# Swapping residues in an antibody against ribosomal protein uS19

The target was uS19, a protein of the small ribosomal subunit from Dehalococcoides mccartyi.

Target sequence: MSRSVKKGPALCPKLMKKVEVASATNQKSIIKTWARWSTITPLMVGLNVGVHDGRRHVPIYITENMVGHKLGEFTTTRNFRGHAKAEKVSQVK

Starting antibody Fv: VH: EVQLEQSGAELMKPGASVKISCKATGYNFPFYFIEWIKQRPGHSLEWIGEIFAGDGRTYYNEKVKGKVTFTADASSNTAYMQLSSLTSEDSAVYYCARLFGRRSYWGQGTTLTVSS VL: DIELTQSPATLSVTPGDSVSLSCRASQSIDIFLHWYQQKSHESPRLLIKYINILLSGIPSRFSGSGSGTDFTLSINSVETEDFGVYFCQQSKDYPYTFGGGTKLDIK

Modelled complex:
Amino acid sequence: MSRSVKKGPALCPKLMKKVEVASATNQKSIIKTWARWSTITPLMVGLNVGVHDGRRHVPIYITENMVGHKLGEFTTTRNFRGHAKAEKVSQVK
Amino acid sequence: EVQLEQSGAELMKPGASVKISCKATGYNFPFYFIEWIKQRPGHSLEWIGEIFAGDGRTYYNEKVKGKVTFTADASSNTAYMQLSSLTSEDSAVYYCARLFGRRSYWGQGTTLTVSS
Amino acid sequence: DIELTQSPATLSVTPGDSVSLSCRASQSIDIFLHWYQQKSHESPRLLIKYINILLSGIPSRFSGSGSGTDFTLSINSVETEDFGVYFCQQSKDYPYTFGGGTKLDIK
């Protein structure tokens, strides 16, 4: 964790493995993760990621303009200010 | 274009150590794993392990525990593999590869010869 | 460790033949089976990920199939550039492992 702050972006390796599978197989189902600290990478664009906020996995559809940000930036509860940053929150029934 | 360029061939004595480099260009190096793969003459491919370039986290084949160390330097976009206590069993071609993602890229291979 | 057994060890064919190469895992590896090609004096090349996902730039004559423990790489109408060694590899569990290879030779 602390090493990535000094040398490169913070990324969760286990999440990246899930992302690889989902991207390669065109998985439509949500990828669940607890890694709020993980940086959004280009490979994640177009995937649905459920990021745990302490209570539930909040579904987030990843768009190009989110790359470089942390997943946790898009999971704050009550974060609807007209046009919240985490727009395209998908509610999978 | 994406490239992985490895350091040149090495001729070493038993008991020595060697460090093989793998310089990446053309992509966001910290966002991907680098795989290290060994191939002895006439043998199949053997997975040595991988390093996540972003945070330096490593995963090793248990068979190489204590022999191999991976590092990555995000400032130079270079991954390294150090082999210690060399024996003739370490004579092989070593590849670095980026297999994670929608395409794969391979270094040209580094031939290591360990002889007395 | 998960063992992968490839058969046959060598397959001799004439260009234009269609072939199937077998890979069998010692336990279920779900979809985590990948296929590589290595031509003489070259680095390996990844052909197929996750049983049947063809990578960019790989000819459509290559295809993969199977499930669980039994997997097949198929080449429809072998071309002269296809001769070489083919490896399967699993990424279900660490350590990742490769099969012993199938050499595709000209008859």

The site included a helical stretch carrying Pro13, Met16, Lys17, Glu20, Val21 and Ala24. Beside it lay the loop from Lys7 to Leu11 and a patch containing Trp37, Thr39 to Leu43, Val67 and Gly68.

Binder residues carry H: or L: for the heavy or light chain, target residues have no prefix, and numbering runs sequentially along each chain. Every structure and binding outcome here came from computation, not experiment. Each design was built from and compared with the parent sequence, meaning the best found up to that point.

## 1. H:Phe31Leu

Given H:Phe31Leu, the binder was predicted to bind far worse. In CDR-H1, the phenylalanine had rested against Pro9, Thr41 and Pro42, whereas the leucine design had no reliable pose. Leucine is also hydrophobic, so the ring's size and flat shape probably mattered.

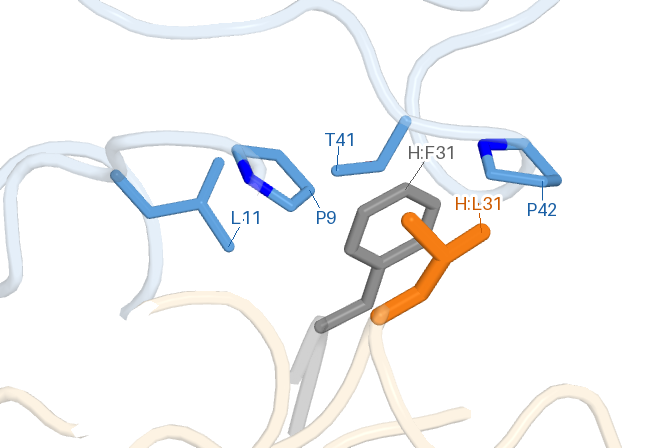
H:Phe31Leu beside Pro9, Leu11, Thr41 and Pro42, with the old side chain gray, the new one orange and target residues blue. In every panel, a dashed line is a polar contact in that particular model; the text counts only contacts that most of the models share.

## 2. H:Tyr59Thr

Predicted binding after H:Tyr59Thr was on par with that of the parent sequence, which was kept. The CDR-H2 tyrosine had leaned on Pro13, while threonine made no lasting contact, suggesting that this interaction was dispensable.

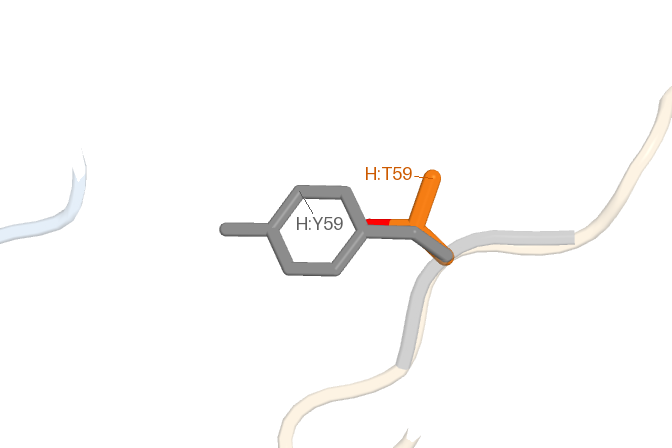
H:Tyr59Thr, with the old binder laid onto the new pose and no target residue close enough to draw.

## 3. L:Tyr50His

Where L:Tyr50His was made, computed affinity fell sharply. This CDR-L2 tyrosine had covered Glu20, Val21 and Ala24, and with histidine the binder could not be placed with confidence. A smaller, more polar ring may suit that partly nonpolar helix face poorly.

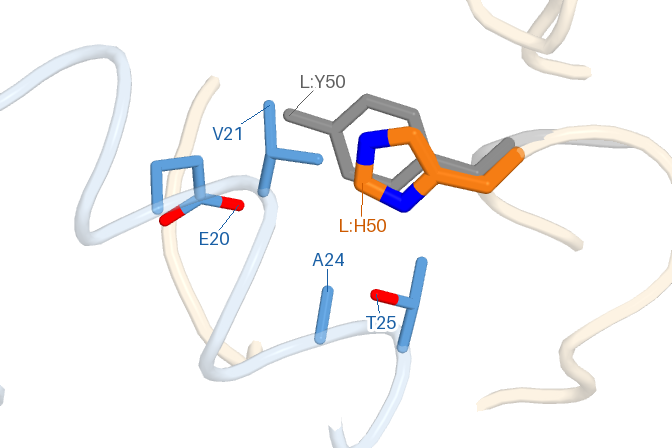
L:Tyr50His laid onto the earlier pose, beside Glu20, Val21, Ala24 and Thr25.

## 4. H:Phe31Gly

With H:Phe31Gly, the binder was expected to bind much worse. Glycine left no side chain to meet Pro9, Thr41 and Pro42, and no dependable complex emerged. Aromatic rings stack well on prolines, which could explain why neither leucine nor glycine served.

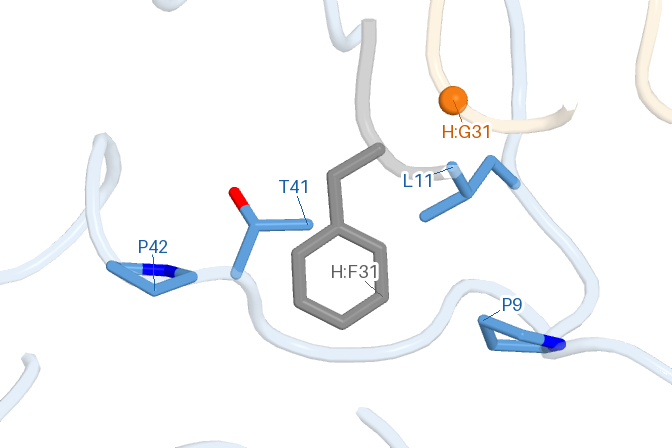
H:Phe31Gly with Pro9, Leu11, Thr41 and Pro42.

## 5. H:Gly101Ala

Modelled binding after H:Gly101Ala was far worse than that of the parent sequence. The backbone of this CDR-H3 glycine had formed a hydrogen bond to Glu20, but the alanine design's pose was uncertain. Even one methyl group may crowd the interface or disfavor the backbone shape behind that bond.

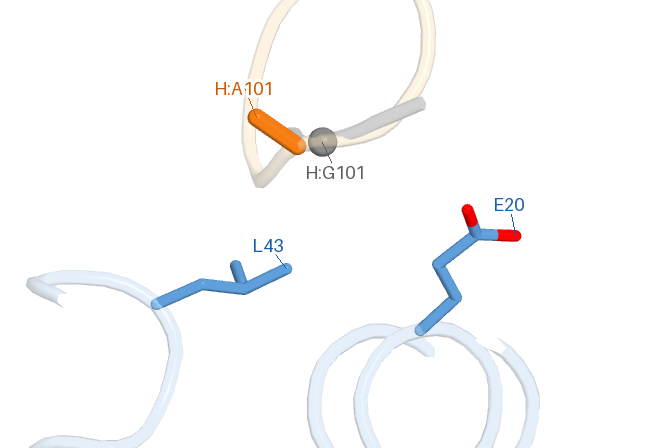
H:Gly101Ala near Glu20 and Leu43.

## 6. L:Tyr50Asp

Where L:Tyr50Asp was introduced, predicted affinity dropped steeply. The ring over Glu20, Val21 and Ala24 was gone, and no trustworthy pose remained. Aspartate offers little nonpolar surface, and its negative charge may also have repelled Glu20.

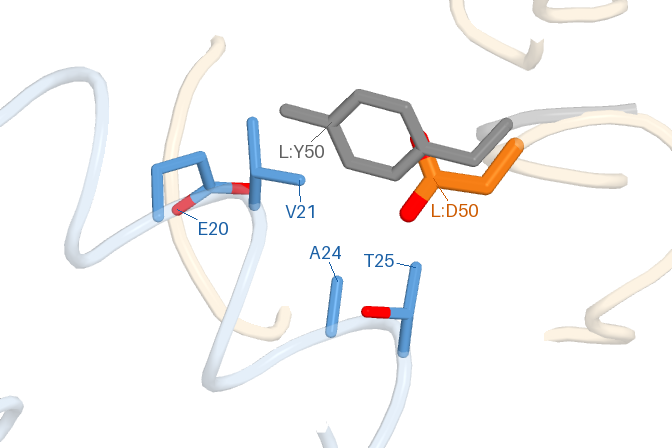
L:Tyr50Asp superposed on the earlier pose, with Glu20, Val21, Ala24 and Thr25.

## 7. L:Tyr50Arg

Given L:Tyr50Arg, the binder was predicted to bind far worse. Arginine could in principle pair with Glu20, yet no convincing arrangement replaced the tyrosine's packing. With both charges faring badly, the missing ring was the likelier common cause.

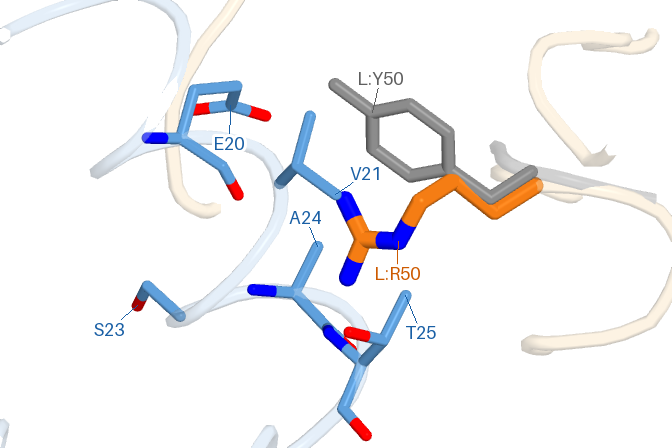
L:Tyr50Arg laid onto the earlier pose, near Glu20, Val21, Ser23, Ala24 and Thr25.

## 8. H:Tyr59Trp

Computed binding after H:Tyr59Trp was better than that of the parent sequence, and the swap was carried forward. Tryptophan lay against Pro13 as tyrosine had, perhaps covering it more fully. The gain came even though L:Phe32 lost its contact with Val21.

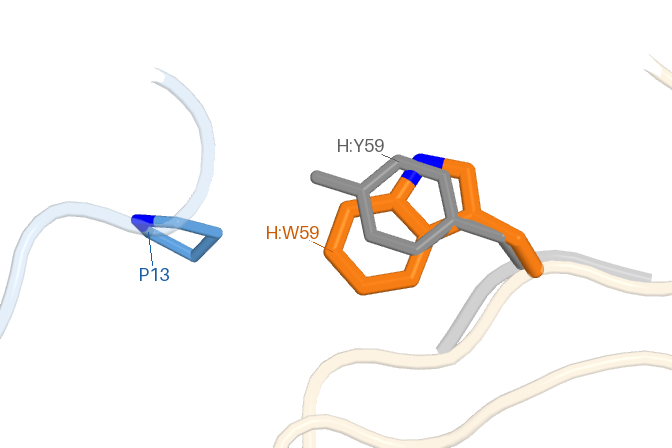
H:Tyr59Trp beside Pro13.

## 9. L:Tyr96Val

Where L:Tyr96Val was made, modelled affinity declined sharply. In the parent sequence, this CDR-L3 tyrosine had hydrogen-bonded to Lys17. Valine, short and without a hydroxyl, made no stable contact. The lost bond plausibly contributed, and a new contact between H:Phe31 and Thr39 did not compensate.

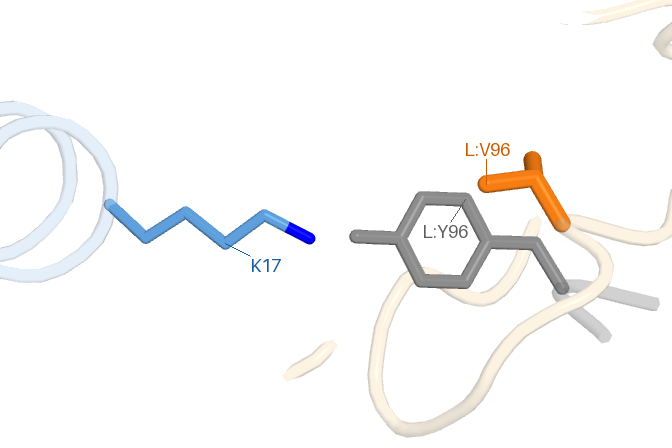
L:Tyr96Val beside Lys17.

## 10. H:Phe33Trp

With H:Phe33Trp, the binder was expected to bind much worse. The CDR-H1 phenylalanine had fitted against Pro13 and Lys17, whereas the tryptophan design could not be positioned reliably. The larger ring may simply have lacked room.

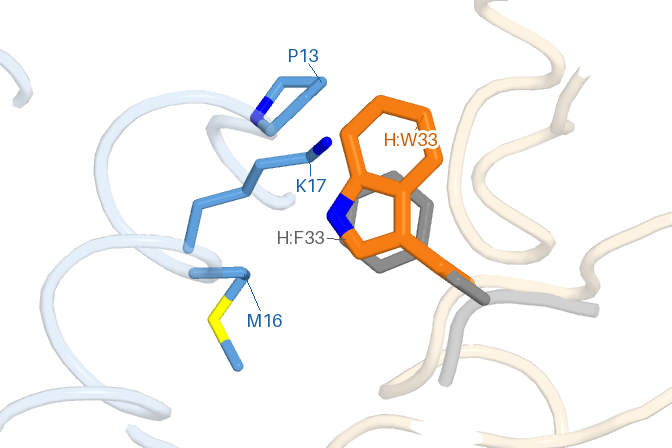
H:Phe33Trp with Pro13, Met16 and Lys17.

## 11. H:Gly54Thr, H:Gly101Thr and L:Tyr50Asn

After H:Gly54Thr, H:Gly101Thr and L:Tyr50Asn, predicted binding was far below that of the parent sequence. H:Gly54 in CDR-H2 had made no persistent contact, and H:Gly101 had only grazed Glu20. L:Tyr50 had hydrogen-bonded to Glu20 and lain across it, Val21, Ala24 and Thr25. The new pose was uncertain, and no single swap could be blamed, although two hit positions that had already proved sensitive.

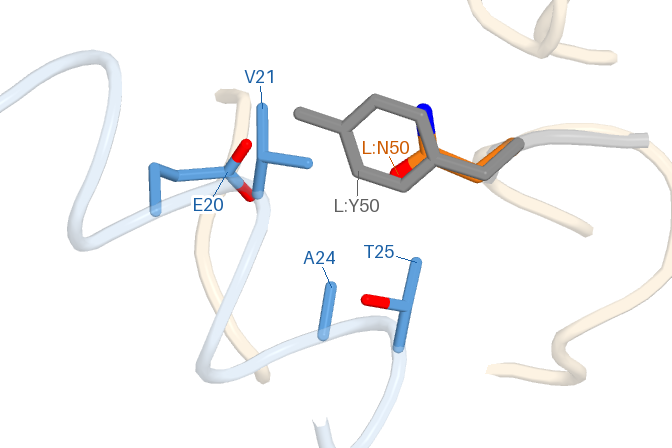
L:Tyr50Asn laid onto the earlier pose, with Glu20, Val21, Ala24 and Thr25.

## 12. H:Phe100Val

Where H:Phe100Val was made, computed affinity fell. This CDR-H3 phenylalanine had touched Met16, Glu20 and Leu43, and valine kept the latter two. Losing Met16 may have been costly in this particular parent sequence.

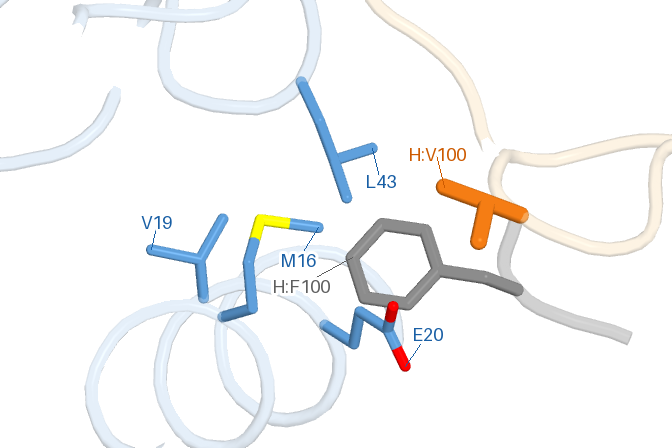
H:Phe100Val among Met16, Val19, Glu20 and Leu43.

## 13. H:Phe52Gly

Given H:Phe52Gly, the binder was predicted to bind far better, and this design became the parent sequence. The CDR-H2 ring had contacted Leu11, Pro13 and Met16, while glycine made no steady contact itself. However, H:Phe33 now reached Met16, H:Asp55 formed a backbone-to-backbone hydrogen bond with Pro9, and L:Phe32 met Lys17, though L:Tyr50 lost Ala24.

The ring had probably kept its neighbors from settling against the target. A side chain can make several contacts and still obstruct a better fit.

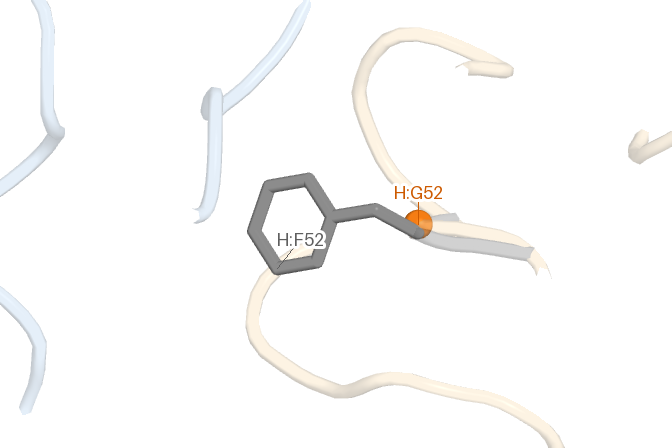
H:Phe52Gly, with the old binder laid onto the new pose and no target residue near enough to show.

## 14. L:Tyr50Phe

Expected binding after L:Tyr50Phe was about level with that of the parent sequence, so the swap was not adopted. Phenylalanine gave up the hydrogen bond to Glu20 but stayed against Glu20 and Val21 and reached Ala24. Elsewhere, L:Phe32 gained Val21 and L:Lys92 made a backbone hydrogen bond to Lys17, while H:Phe100 lost its packing against Leu43, as did L:Lys49 against Glu20. Set beside the other swaps here, this suggested that the six-membered ring mattered more than its hydroxyl.

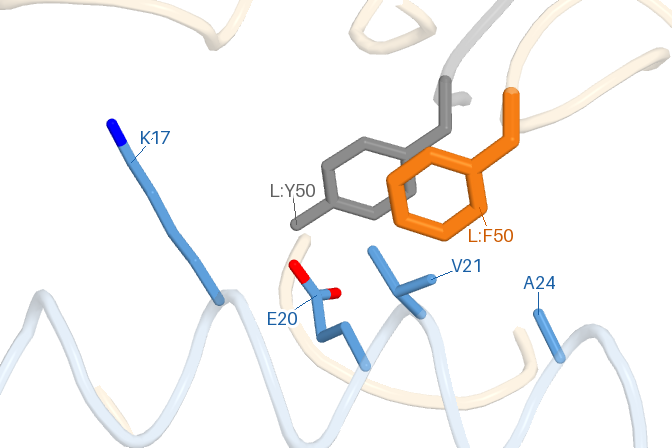
L:Tyr50Phe with Lys17, Glu20, Val21 and Ala24.

## 15. H:Phe31Ser, H:Gly101Val and L:Tyr94Arg

Where H:Phe31Ser, H:Gly101Val and L:Tyr94Arg were combined, predicted affinity plunged. H:Phe31 had nestled among Pro9, Thr39, Thr41, Pro42, Val67 and Gly68, the H:Gly101 backbone had bonded to Glu20, and L:Tyr94 in CDR-L3 had just brushed Pro13. No credible pose remained. Earlier designs made both heavy-chain swaps suspect, but their effects could not be separated.

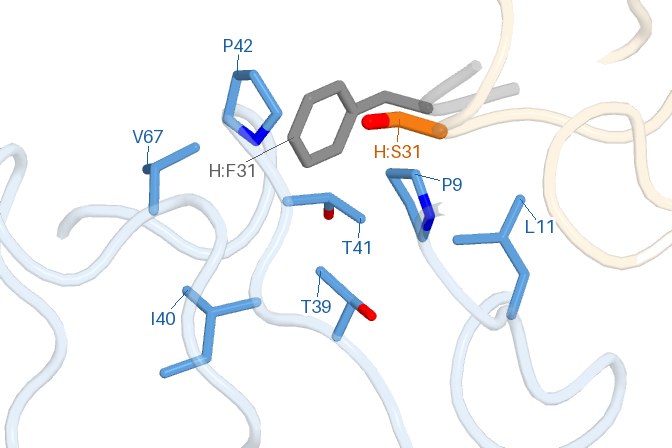
H:Phe31Ser laid onto the earlier pose, among Pro9, Leu11, Thr39 to Pro42 and Val67.

## 16. H:Phe33Gly, H:Phe100Met and L:Tyr94Leu

With H:Phe33Gly, H:Phe100Met and L:Tyr94Leu, the binder was expected to bind far worse. H:Phe33 had covered Leu11, Pro13 and Met16, H:Phe100 had met Met16, Glu20 and Leu43, and L:Tyr94 had scarcely reached Pro13. The new complex could not be modelled confidently. Removing these rings together may have stripped too much packing from the helix.

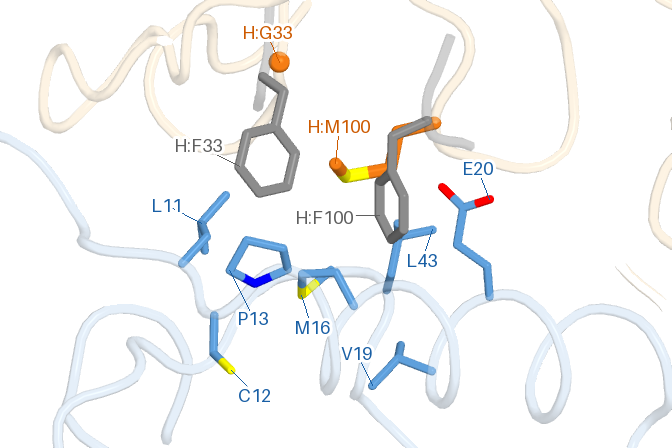
H:Phe100Met and H:Phe33Gly near Leu11, Pro13, Met16, Glu20 and Leu43.

## 17. H:Trp59Tyr, H:Phe100Ser and L:Tyr50Phe

After H:Trp59Tyr, H:Phe100Ser and L:Tyr50Phe, computed binding was better than that of the parent sequence, and all three were carried forward. The restored H:Tyr59 kept the Pro13 contact. H:Ser100 lost Met16 and only skimmed Glu20 and Leu43, while L:Phe50 again gave up the Glu20 hydrogen bond and reached Ala24.

Elsewhere, H:Asp55 gained a hydrogen bond to the Leu11 backbone, L:Phe32 met Val21, and L:Lys92 formed a backbone hydrogen bond to Lys17, although L:Lys49 stopped packing against Glu20. The interface may have resettled enough to offset the lost ring, but the credit belonged to the combination.

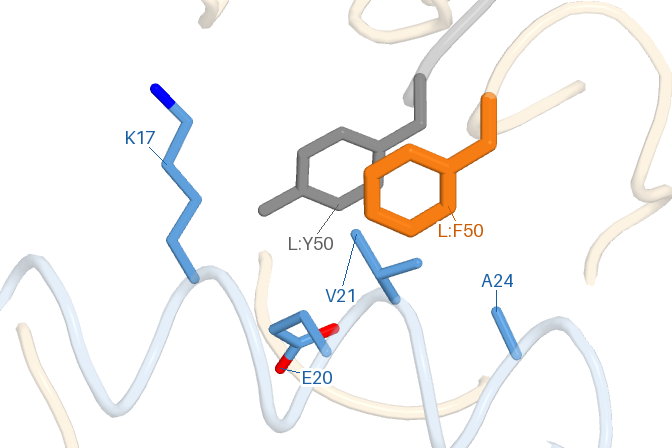
L:Tyr50Phe beside Lys17, Glu20, Val21 and Ala24.

## 18. H:Gly101Asp

Where H:Gly101Asp was made, modelled affinity declined. The backbone hydrogen bond to Glu20 disappeared, and aspartate made only glancing contact with Leu43. H:Ser100 settled against Glu20, but H:Asp55 lost its bond to Leu11. As with alanine, adding a side chain probably disturbed the loop, and repulsion from Glu20 may have contributed.

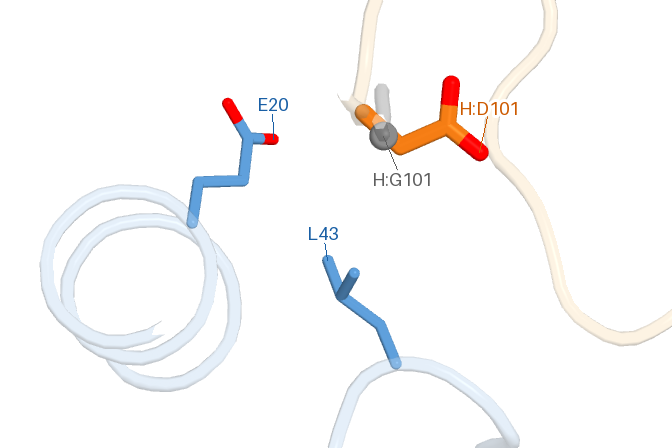
H:Gly101Asp near Glu20 and Leu43.

## What the target wants from a binder

Design 17 was the best overall, with a confidently modelled interface and far better predicted binding than the start. Its net changes were H:Phe52Gly, H:Phe100Ser and L:Tyr50Phe.

Final sequence: VH: EVQLEQSGAELMKPGASVKISCKATGYNFPFYFIEWIKQRPGHSLEWIGEIGAGDGRTYYNEKVKGKVTFTADASSNTAYMQLSSLTSEDSAVYYCARLSGRRSYWGQGTTLTVSS VL: DIELTQSPATLSVTPGDSVSLSCRASQSIDIFLHWYQQKSHESPRLLIKFINILLSGIPSRFSGSGSGTDFTLSINSVETEDFGVYFCQQSKDYPYTFGGGTKLDIK

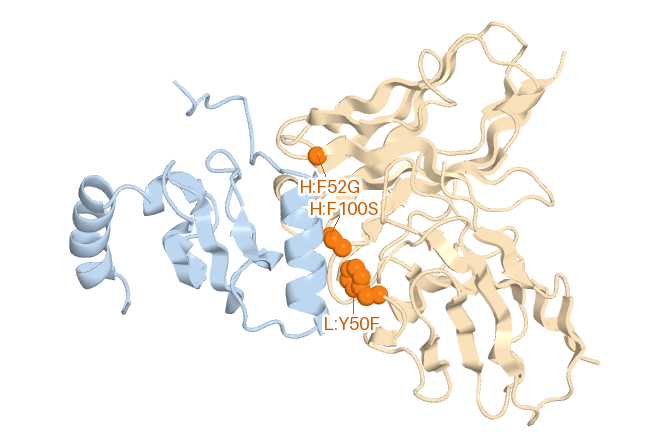
The whole final complex, with the target pale blue, the binder pale orange and side chains that differ from the start as orange spheres.

The predictions favored three aromatic anchors: H:Phe31 in the patch around Pro9 and Pro42, H:Phe33 against Leu11, Pro13 and Met16, and phenylalanine or tyrosine at L:50 over Glu20, Val21 and Ala24. They also favored glycine at H:52, apparently letting H:Gly54 and H:Asp55 bond to the target's backbone between Gly8 and Leu11.

The helix's charged residues had polar partners in the final model. Glu20 took a backbone hydrogen bond from H:Gly101 and a salt bridge from the framework residue L:Lys49, while Lys17 bonded to the backbones of L:Ser91 and L:Lys92. H:59 was comparatively tolerant, and the need for a ring at H:100 seemed to depend on its surroundings.

The predictions argued against shrinking H:Phe31, enlarging H:Phe33, replacing L:Tyr96 with valine, putting histidine or a charged residue at L:50, and adding a side chain at H:101.